An arginine on a helix of the phage tail protein lies in the middle of this site, where both CDR3 loops of an antibody Fv meet it. Leucines and other arginines share the helix, and a nearby target loop carries a tryptophan among acidic residues.

Target sequence: MTIFFSPTTGAFYDDAFWEAPLPDDAVEISAEDHAALLEAASTGKVIQAGPDGAPVAVDAPTPPIVTLAALARRRRDLEVDRLRWLIERHRDEIALGLTTTLTPEDFTLVLQHLQALRDVPEQPGFPEQIDWPELPPELLPAAA

Starting Fv: VH: EVQLLESGGDLIQPGGSLRLSCAASGVTVSSYDMSWVRQAPGKGLEWVSIIRRRGSTVYADSVKGRFTISRDNSKNTLYLQMHSLRAEDTAVYYCARDNNLLGMDVWGKGTTVTVSS VL: DIVMTQSPSFLSASVGDRVTITCRASQGIDIFLAWYQQKPGKAPKLLIQAAQFLHSGVPSRFSGSGSGTEFTLTISSLQPEDFATYYCQQDFILPWTFGQGTKVEIK

Structure prediction before any mutation:
């Protein structure tokens, strides 16, 4: 397995699995450098050609990605709305002196989930790379 | 640019095990949610499993407890470990990149799993 | 699970025809629906995301519309390369689910 990088395409090529001709400008990189660059990318960095054509990990640029952001905010708002009735029910049950449907621990998870949803736009990779919050399935509203 | 290549599909007897691999090029698998989707011969598409960017996993009910999705970030490779295979698991298996849960915008070419006695 | 139902399952049409495929969700999914094209022996190709937004490189003869539970994919003037199977898929709530597919064949 030999790994190449093309400065023109900005991509890595693994010649063990790739049948097409490599780009003319492809340069070999070590397995160690490839792994380090992939690790950097997992933290939100972008891989691009450096001044000498070798790949480097840099911070993501400020992009014109308003449409992706709008779709992400729409999904976040819908997820928040799905949870509001759980919160309202729990508070109503307490006010009426009823045994609550959610345990105090599960209610805390719902509130933490809500806060994580509100914080989605503040994630370092937003909106191109989003870690969507997850709630245990048993706490989600039943499908209507 | 971005390419996914599956491998590891084979002919196997019921009850057997296989591990599928999905090698990625031009994309970092740990930066996106990644899914396996399968298609039985002459049938439609069925989502199988997802590994989320932060590493949590979700499975279709039909495979839960028998299949495990994973990835090796240092090799930029997604895996599907399959156990207790059944005839109904016979399909072409695709790996796919999920674009922020807005559709699967990159697909591999597929690898064929045949479960037959 | 959200059930996705496509109509029709099969469609015979001529080059130049306007083709409409519908997809119904068993519950509200807002706009979070994708459309895919698949040719025999090939992987699916994303056409439309979020009900109406064409994926990069998709010809403008493809369009999508709908929200809630009712969605349509339209091909304004069918071309020879458009004879394929089309799938809708909801990406609102896991597990992701696909419609059963609509095969578009030449008349």
């Amino acid at each position: 397995m030999t790994i190449f990088f093309s400065p023109t395409t900005g991509a890595f090529y693994d010649d063990a699995f790739w049948e097409a001709p490599l780009p003319d400008d492809a340069v070999e990189i070590s397995a160690e450098d490839h792994a380090a660059l992939l690790e950097a990318a997992s933290t939100g960095k972008v891989i691009q050609a450096g001044p000498d054509g070798a790949p480097v990990a840099v911070d993501a640029p400020t992009p014109p990605i308003v449409t992706l952001a709008a779709l992400a905010r729409r999904r976040r708002d819908l997820e928040v709305d799905r949870l509001r009735w759980l919160i309202e029910r729990h508070r109503d049950e307490i006010a009426l002196g009823l045994t609550t449907t959610l345990t105090p621990e599960d209610f805390t998870l719902v509130l933490q989930h809500l806060q994580a949803l509100r914080d989605v736009p503040e994630q370092p990779g937003f909106p191109e790379q989003i870690d969507w919050p997850e709630l245990p399935p048993e706490l989600l509203p039943a499908a209507a | 640019e971005v390419q996914l290549l599956e491998s590891g599909g084979d002919l196997i007897q019921p009850g057997g095990s296989l591990r599928l691999s999905c090698a990625a090029s031009g994309v970092t698998v740990s930066s996106y949610d990644m899914s396996w989707v399968r298609q039985a011969p002459g049938k439609g598409l069925e989502w199988v499993s997802i590994i989320r960017r932060r590493g949590s996993t979700v499975y279709a009910d039909s495979v839960k407890g028998r299949f495990t999705i994973s990835r090796d970030n240092s090799k930029n490779t997604l895996y599907l470990q399959m156990h207790s295979l059944r005839a109904e698991d016979t399909a072409v298996y695709y790996c796919a990149r999920d674009n922020n849960l807005l559709g699967m915008d990159v697909w591999g070419k597929g690898t064929t799993v045949t479960v037959s006695s | 699970d959200i059930v996705m139902t496509q109509s029709p399952s099969f469609l015979s049409a001529s080059v130049g025809d306007r083709v409409t495929i519908t997809c119904r969700a068993s519950q509200g999914i807002d706009i979070f629906l994708a459309w895919y094209q698949q040719k025999p022996g090939k992987a699916p190709k994303l056409l439309i995301q979020a009900a109406q937004f064409l994926h990069s490189g998709v010809p403008s003869r493809f369009s999508g519309s709908g929200s809630g539970t009712e969605f349509t994919l339209t091909i304004s003037s069918l071309q020879p390369e458009d004879f394929a199977t089309y799938y809708c898929q909801q990406d609102f709530i896991l597990p992701w689910t696909f419609g059963q597919g609509t095969k578009v064949e030449i008349k």

HC and LC mark the antibody's heavy and light chains, and residues with neither label belong to the target. Numbering is sequential along each chain. All structures and binding effects here come from computation, not from measurement. Each candidate is made from the working design, the best so far, and compared with it.

## Candidate 1: LC 52 and 92

LC Gln52, which has no steady target contact, goes to Glu. LC Phe92, which rests on Leu78 and hydrogen-bonds through its backbone to Arg75, goes to Trp. With both mutations, predicted binding comes out stronger, and they are carried forward.

The pose shifts, and LC Trp92 adds packing against Arg75 and Glu79, while LC Glu52 still lacks a steady partner. The larger ring is the likelier contributor, though neither mutation is isolated.

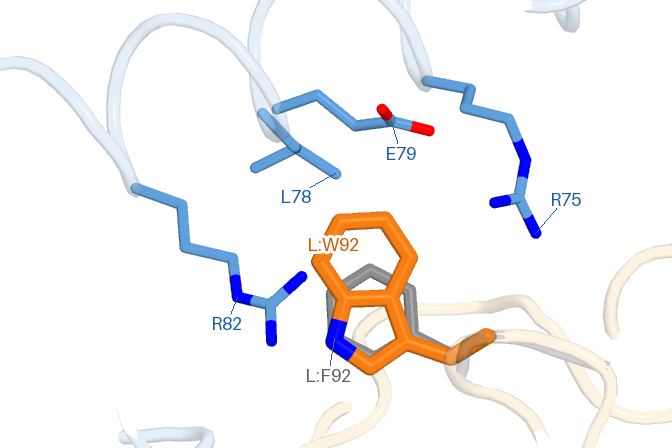
LC Phe92 to Trp, with the old side chain gray, the new one orange, and target Arg75, Leu78, Glu79 and Arg82 blue. The close-ups each come from a single predicted structure, whose polar contacts are dashed; the discussion ignores those that don't recur across predictions.

## Candidate 2: HC 52

HC Arg52 to Phe replaces a side chain that lies against Glu134 and forms a salt bridge with it. The computed verdict is strongly detrimental. No reliable pose emerges, but losing a positive charge beside the acidic loop may contribute.

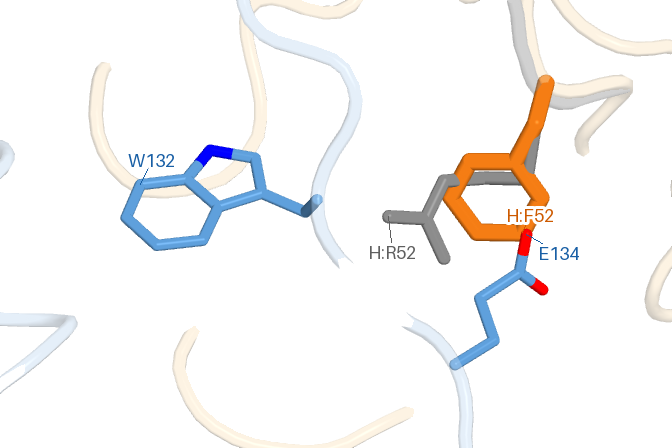
HC Arg52 to Phe, with Trp132 and Glu134.

## Candidate 3: HC 31

HC Ser31 to Lys changes a residue that only grazes Gln129. The model flags it as probably indistinguishable from the working design, which stays unchanged. The lysine also just grazes Gln129, so its charge apparently finds no partner.

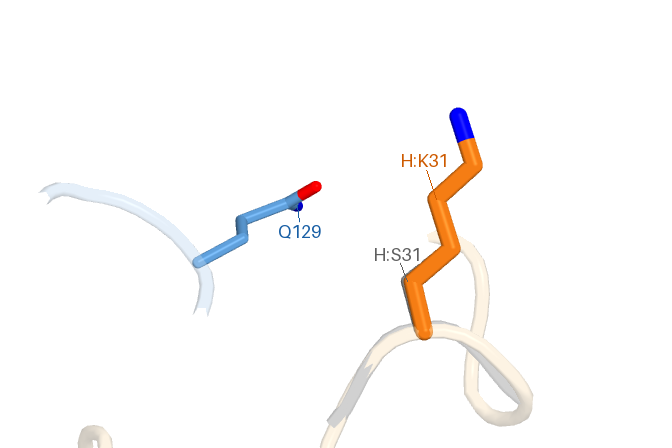
HC Ser31 to Lys, with Gln129.

## Candidate 4: HC 54 and LC 32

HC Arg54, which lies against Asp131, goes to Leu, as does LC Phe32, which covers Arg75 and Leu78. For predicted binding, the pair is very harmful. The complex cannot be placed with confidence, and the cost could come from the lost charge, the lost ring or both.

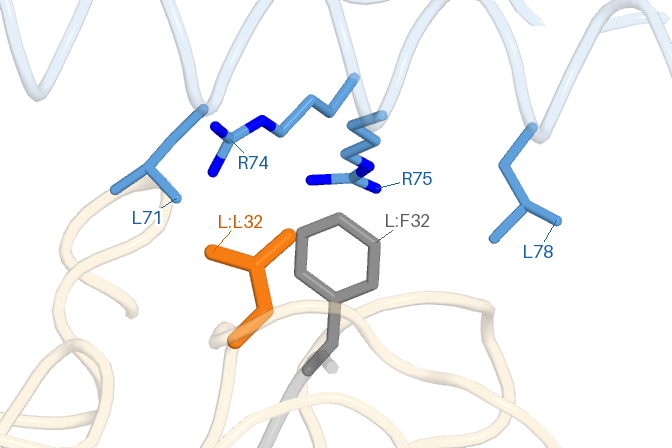
LC Phe32 to Leu, with Leu71, Arg74, Arg75 and Leu78.

## Candidate 5: LC 30

LC Asp30 to Phe replaces a residue that forms a salt bridge with Arg74 and touches Leu78. After this mutation, the Fv is expected to bind more loosely. The ring keeps the Leu78 contact but cannot form the salt bridge, suggesting that charge matters more here than hydrophobic bulk.

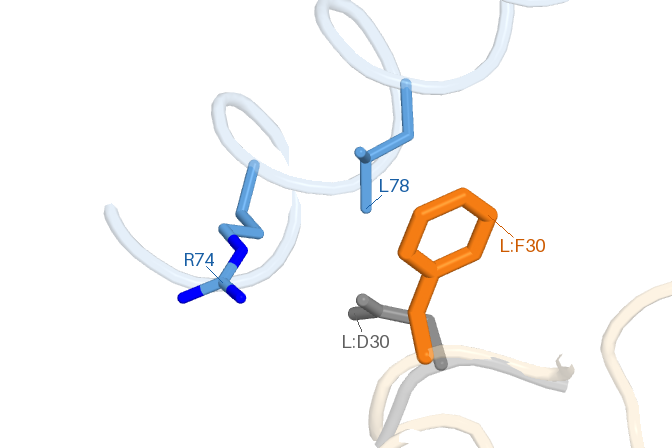
LC Asp30 to Phe, with Arg74 and Leu78.

## Candidate 6: LC 53

LC Phe53, which sits against Thr67 and Leu71, goes to Arg. Modelled binding comes out about equal, and the mutation is not kept. In a shifted pose, the arginine meets Leu68 and LC Trp92 reaches Arg82, so the new contacts may offset those lost.

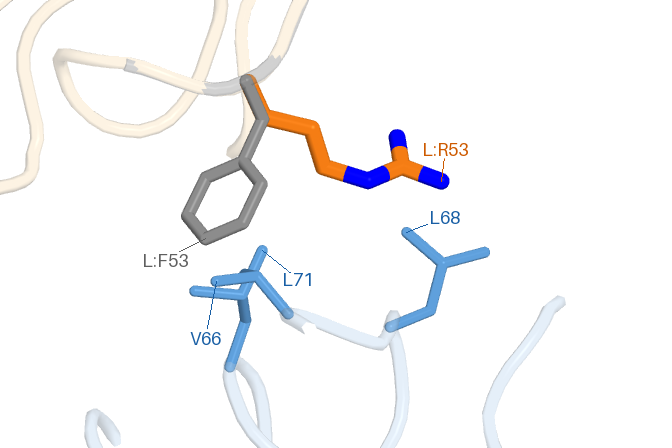
LC Phe53 to Arg, with Val66, Leu68 and Leu71.

## Candidate 7: HC 31 and 100

HC Ser31, at the edge of Gln129, goes to Asn. HC Asn100, which touches Ile130 and hydrogen-bonds to the backbone of Pro127, Glu128 and Ile130, goes to Tyr. The predicted verdict on this pair is detrimental.

HC Asn31 gains a backbone hydrogen bond to Gln129, HC Tyr100 lies against Arg75 and Trp132, and HC Leu102 loses Leu71. The ring's packing may not repay the amide's lost hydrogen bonds, though the mutations are not separated.

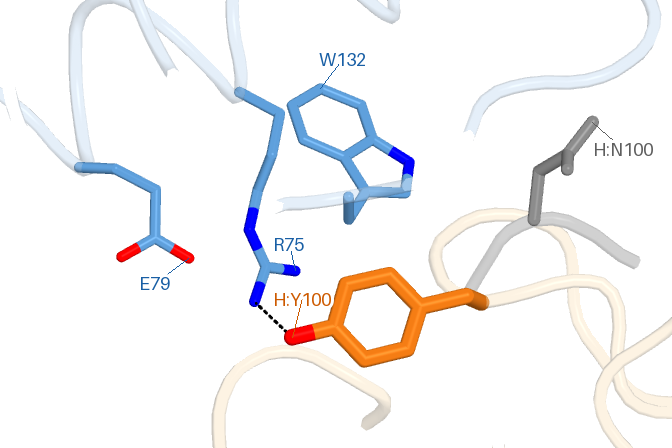
HC Asn100 to Tyr, with Arg75, Glu79 and Trp132.

## Candidate 8: LC 91

LC Asp91 to Asn neutralizes a residue whose backbone hydrogen-bonds to Arg75. The prediction flags it as probably tighter, and it joins the working design.

That bond persists while the pose shifts. HC Asn100 gives up its bonds to Pro127 and Glu128, packs against Arg75, bonds to it through its own backbone, and hydrogen-bonds to Trp132. HC Arg53 loses its packing against Asp131. The benefit seems indirect, perhaps because removing the charge lets CDR-H3 settle around Arg75.

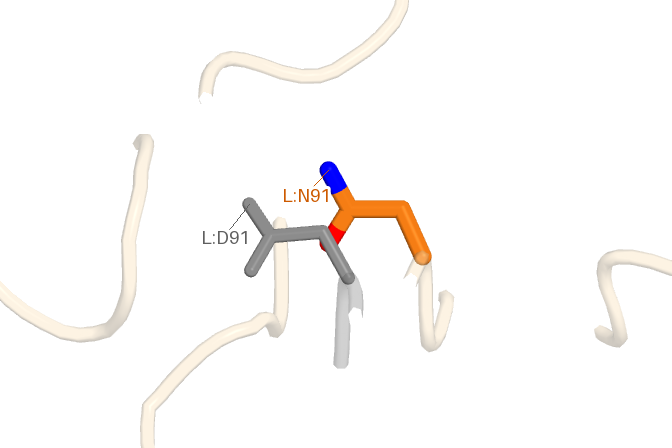
LC Asp91 to Asn, with no target residue near enough to draw.

## Candidate 9: HC 52

HC Arg52, now only brushing Glu134, goes to His. For computed binding, this is very harmful, and no dependable pose results. So slight a contact does not explain the loss. Since His and Phe both fare badly, the arginine may supply longer-range attraction or support its own loop.

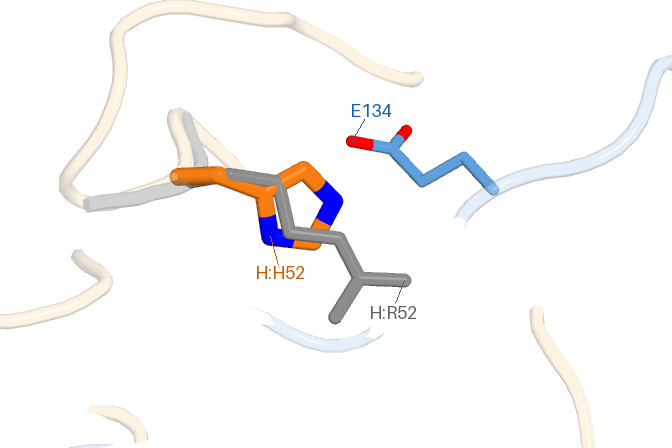
HC Arg52 to His, with Glu134.

## Candidate 10: HC 101 and LC 92

HC Leu101, which contacts Ala72, Arg75 and Trp132, goes to Ile. LC Trp92, which spans Arg75, Leu78, Glu79 and Arg82, returns to Phe. After both mutations, the Fv is predicted to bind far more loosely.

HC Ile101 trades Ala72 for Leu71, and LC Phe92 misses Glu79. LC Phe32 gains Arg74 and Leu78, but HC Asn100 loses its hold on Arg75 and its bond to Trp132. The smaller ring, isoleucine's branching near the backbone, or both could be responsible.

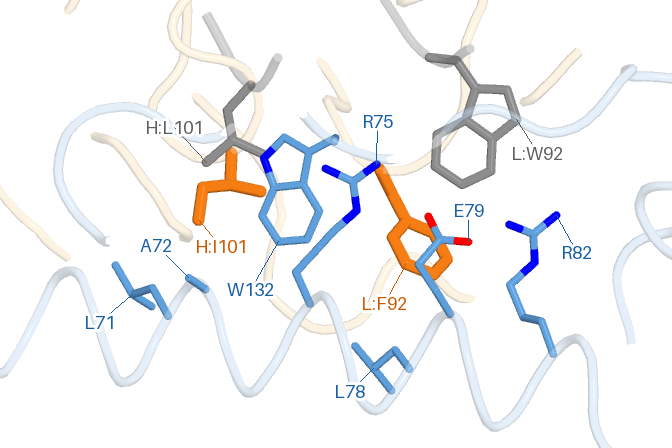
HC Leu101 to Ile and LC Trp92 to Phe, with Leu71, Ala72, Arg75, Leu78, Glu79, Arg82 and Trp132.

## Candidate 11: HC 102

HC Leu102, which rests on Leu68, goes to Asn. With this mutation, predicted binding comes out weaker. The asparagine only skims Leu68 and Leu71, the pose shifts, and HC Asn100 loses its bonds to Arg75 and Trp132. Despite some new packing elsewhere, the leucine's hydrophobic contact seems to be missed, perhaps as a brace for CDR-H3.

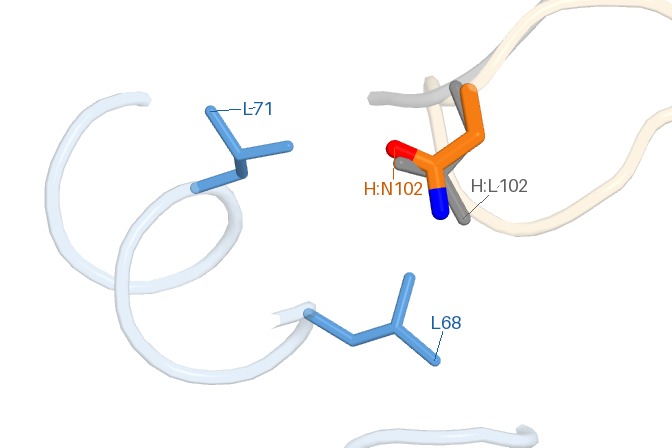
HC Leu102 to Asn, with Leu68 and Leu71.

## Candidate 12: LC 92

LC Trp92 to Glu replaces the ring lying across Arg75, Leu78, Glu79 and Arg82. The modelled verdict is severely detrimental. At this position only the backbone bond to Arg75 survives, and HC Asn100 also loses its bond to Trp132. Glutamate forms no salt bridge with the nearby arginines, so lost packing probably goes uncompensated.

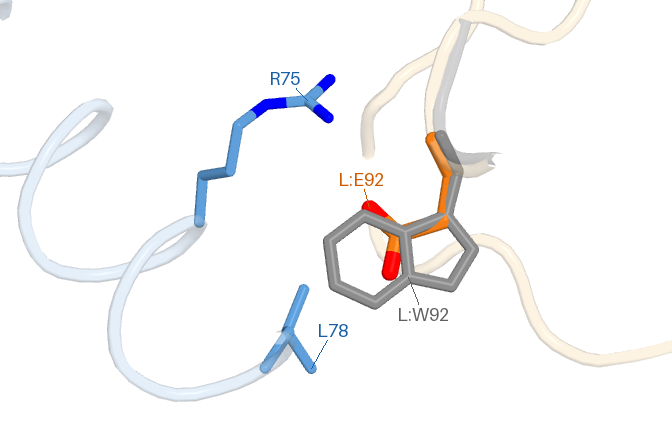
LC Trp92 to Glu, with Arg75 and Leu78.

## Candidate 13: LC 92

LC Trp92 to Asn puts a small neutral amide over the same stretch of helix. The model flags it as probably looser than the working design. Again the backbone bond stays and the packing goes, which points to the ring's surface as the useful feature. The penalty is milder than with Glu, possibly because Glu79 does not repel an amide.

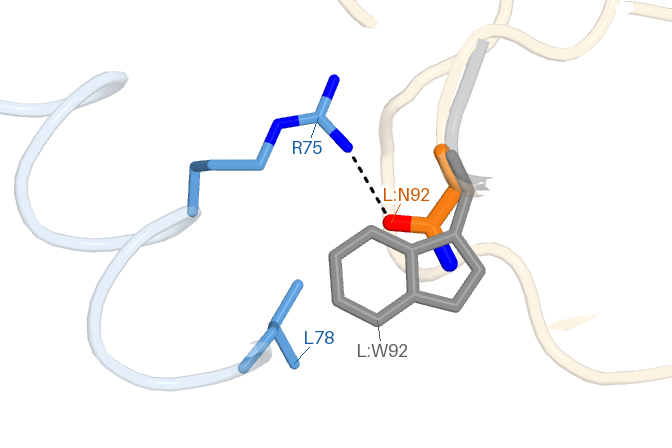
LC Trp92 to Asn, with Arg75 and Leu78.

## Candidate 14: HC 32 and LC 32

HC Tyr32, in faint contact with Gln129, goes to His, and LC Phe32, set against Arg75, goes to Tyr. For binding, the pair is predicted to be very harmful. The added hydroxyl might crowd the interface, but without a trustworthy pose or separate variants, neither mutation can be blamed.

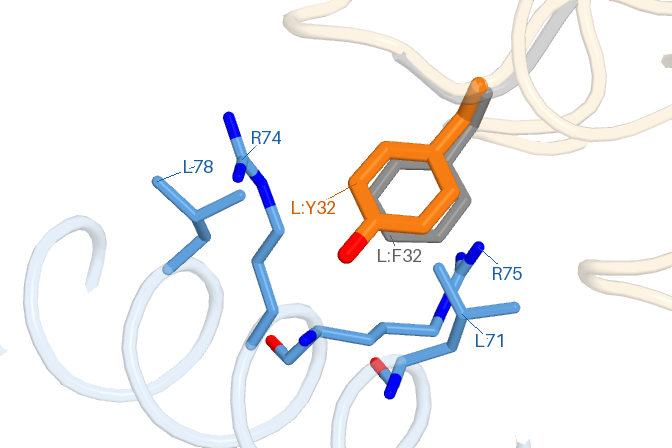
LC Phe32 to Tyr, with Leu71, Arg74, Arg75 and Leu78.

## Candidate 15: HC 100 and LC 56

HC Asn100, now packed against and hydrogen-bonded to Arg75 and Trp132, goes to Tyr. LC Ser56, which grazes Ala60 and Thr62, goes to Asp. After these mutations, the Fv is expected to bind much more loosely, and its placement is uncertain. Both candidates carrying HC Tyr100 lose ground, which suggests the small amide fits better, although each includes another mutation.

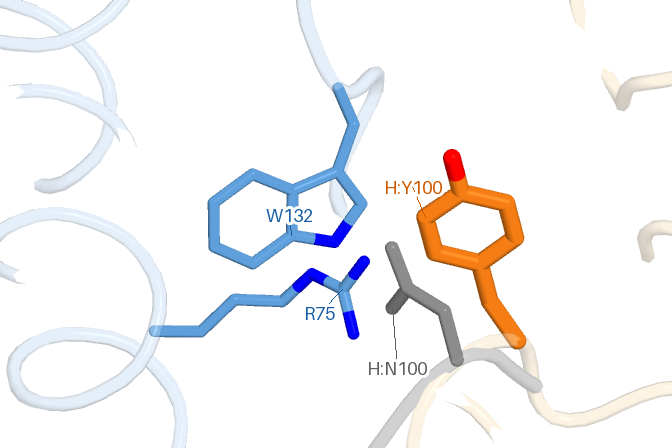
HC Asn100 to Tyr, with Arg75 and Trp132.

## Candidate 16: LC 27, 29 and 53

LC Gln27, which just reaches Ala143, goes to Phe. LC Ile29, with no steady contact, goes to Val, and LC Phe53, resting on Thr67, goes to Gln. With all three, computed binding comes out stronger, and they are carried forward.

LC Phe27 packs against Ala143, LC Val29 still has no steady contact, and LC Gln53 only brushes Thr67 and Leu71. HC Leu101 exchanges Trp132 for Leu68. The new hydrophobic contact at the rim may help, but the gain belongs to the set.

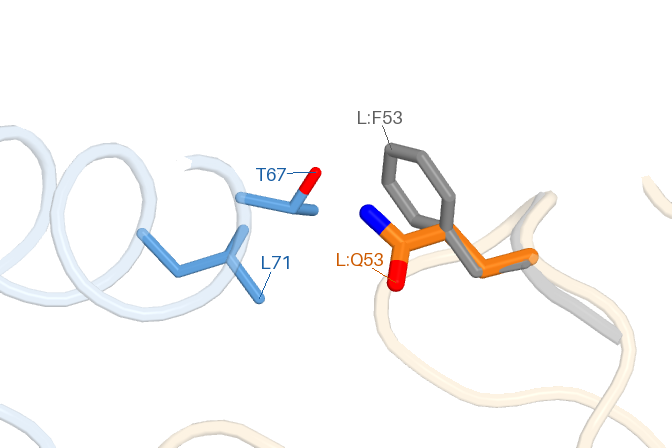
LC Phe53 to Gln, with Thr67 and Leu71.

## Candidate 17: HC 31, 53 and 54

HC Ser31, grazing Gln129, goes to Met. HC Arg53, which touches Gln129 and forms a salt bridge with Asp131, goes to Glu. HC Arg54, which bonds to the backbone of Asp131 and Trp132 and pairs with Glu134, goes to Met. The predicted verdict is strongly detrimental, with no credible pose. Removing two positive charges and adding a negative one opposite an acidic loop is a plausible cause, though the individual effects are unknown.

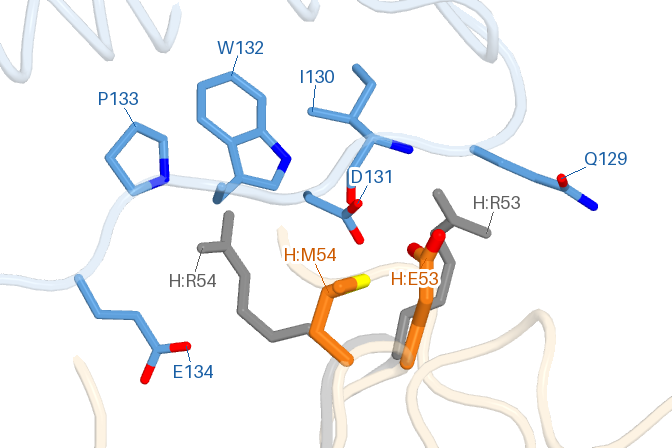
HC Arg53 to Glu and HC Arg54 to Met, with the target loop from Gln129 to Glu134.

## The final design and what the target favors

Candidate 16 is the best overall, with a confidently modelled interface and predicted binding far better than at the start. It carries LC Gln27 to Phe, LC Ile29 to Val, LC Gln52 to Glu, LC Phe53 to Gln, LC Asp91 to Asn and LC Phe92 to Trp. The heavy chain is unchanged.

Final Fv: VH: EVQLLESGGDLIQPGGSLRLSCAASGVTVSSYDMSWVRQAPGKGLEWVSIIRRRGSTVYADSVKGRFTISRDNSKNTLYLQMHSLRAEDTAVYYCARDNNLLGMDVWGKGTTVTVSS VL: DIVMTQSPSFLSASVGDRVTITCRASFGVDIFLAWYQQKPGKAPKLLIQAAEQLHSGVPSRFSGSGSGTEFTLTISSLQPEDFATYYCQQNWILPWTFGQGTKVEIK

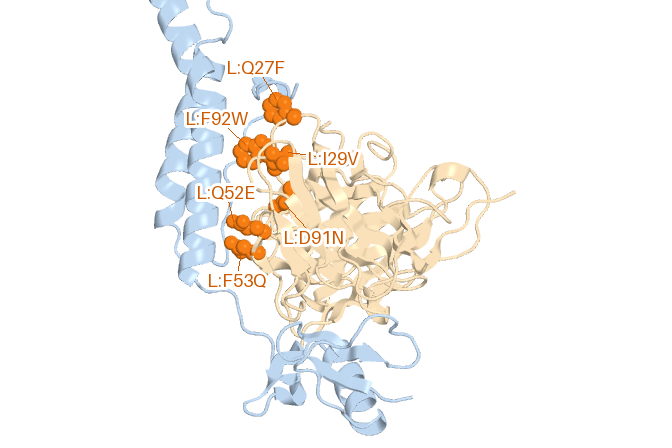
The final complex, with the target pale blue, the Fv pale orange and side chains that differ from the start as orange spheres.

The predictions favor surrounding Arg75 with packing and backbone hydrogen bonds. That means a broad aromatic at LC 92, neutral Asn over Asp at LC 91, and probably a small amide at HC 100, which also bonds to Trp132. Along the helix, they favor an acid at LC 30 for Arg74 and a hydrophobic side chain at HC 102 for Leu68. HC Leu101 and LC Phe32 look worth keeping, though they are changed only in combinations.

Facing Asp131 and Glu134, the predictions favor arginine at HC 52 and, on evidence from combined mutations, at HC 53 and 54. HC 31 and LC 53 appear more tolerant, and a ring at LC 27 may add useful contact. They disfavor small polar or acidic residues at LC 92, candidates with Tyr at HC 100, and stripping positive charge from CDR-H2.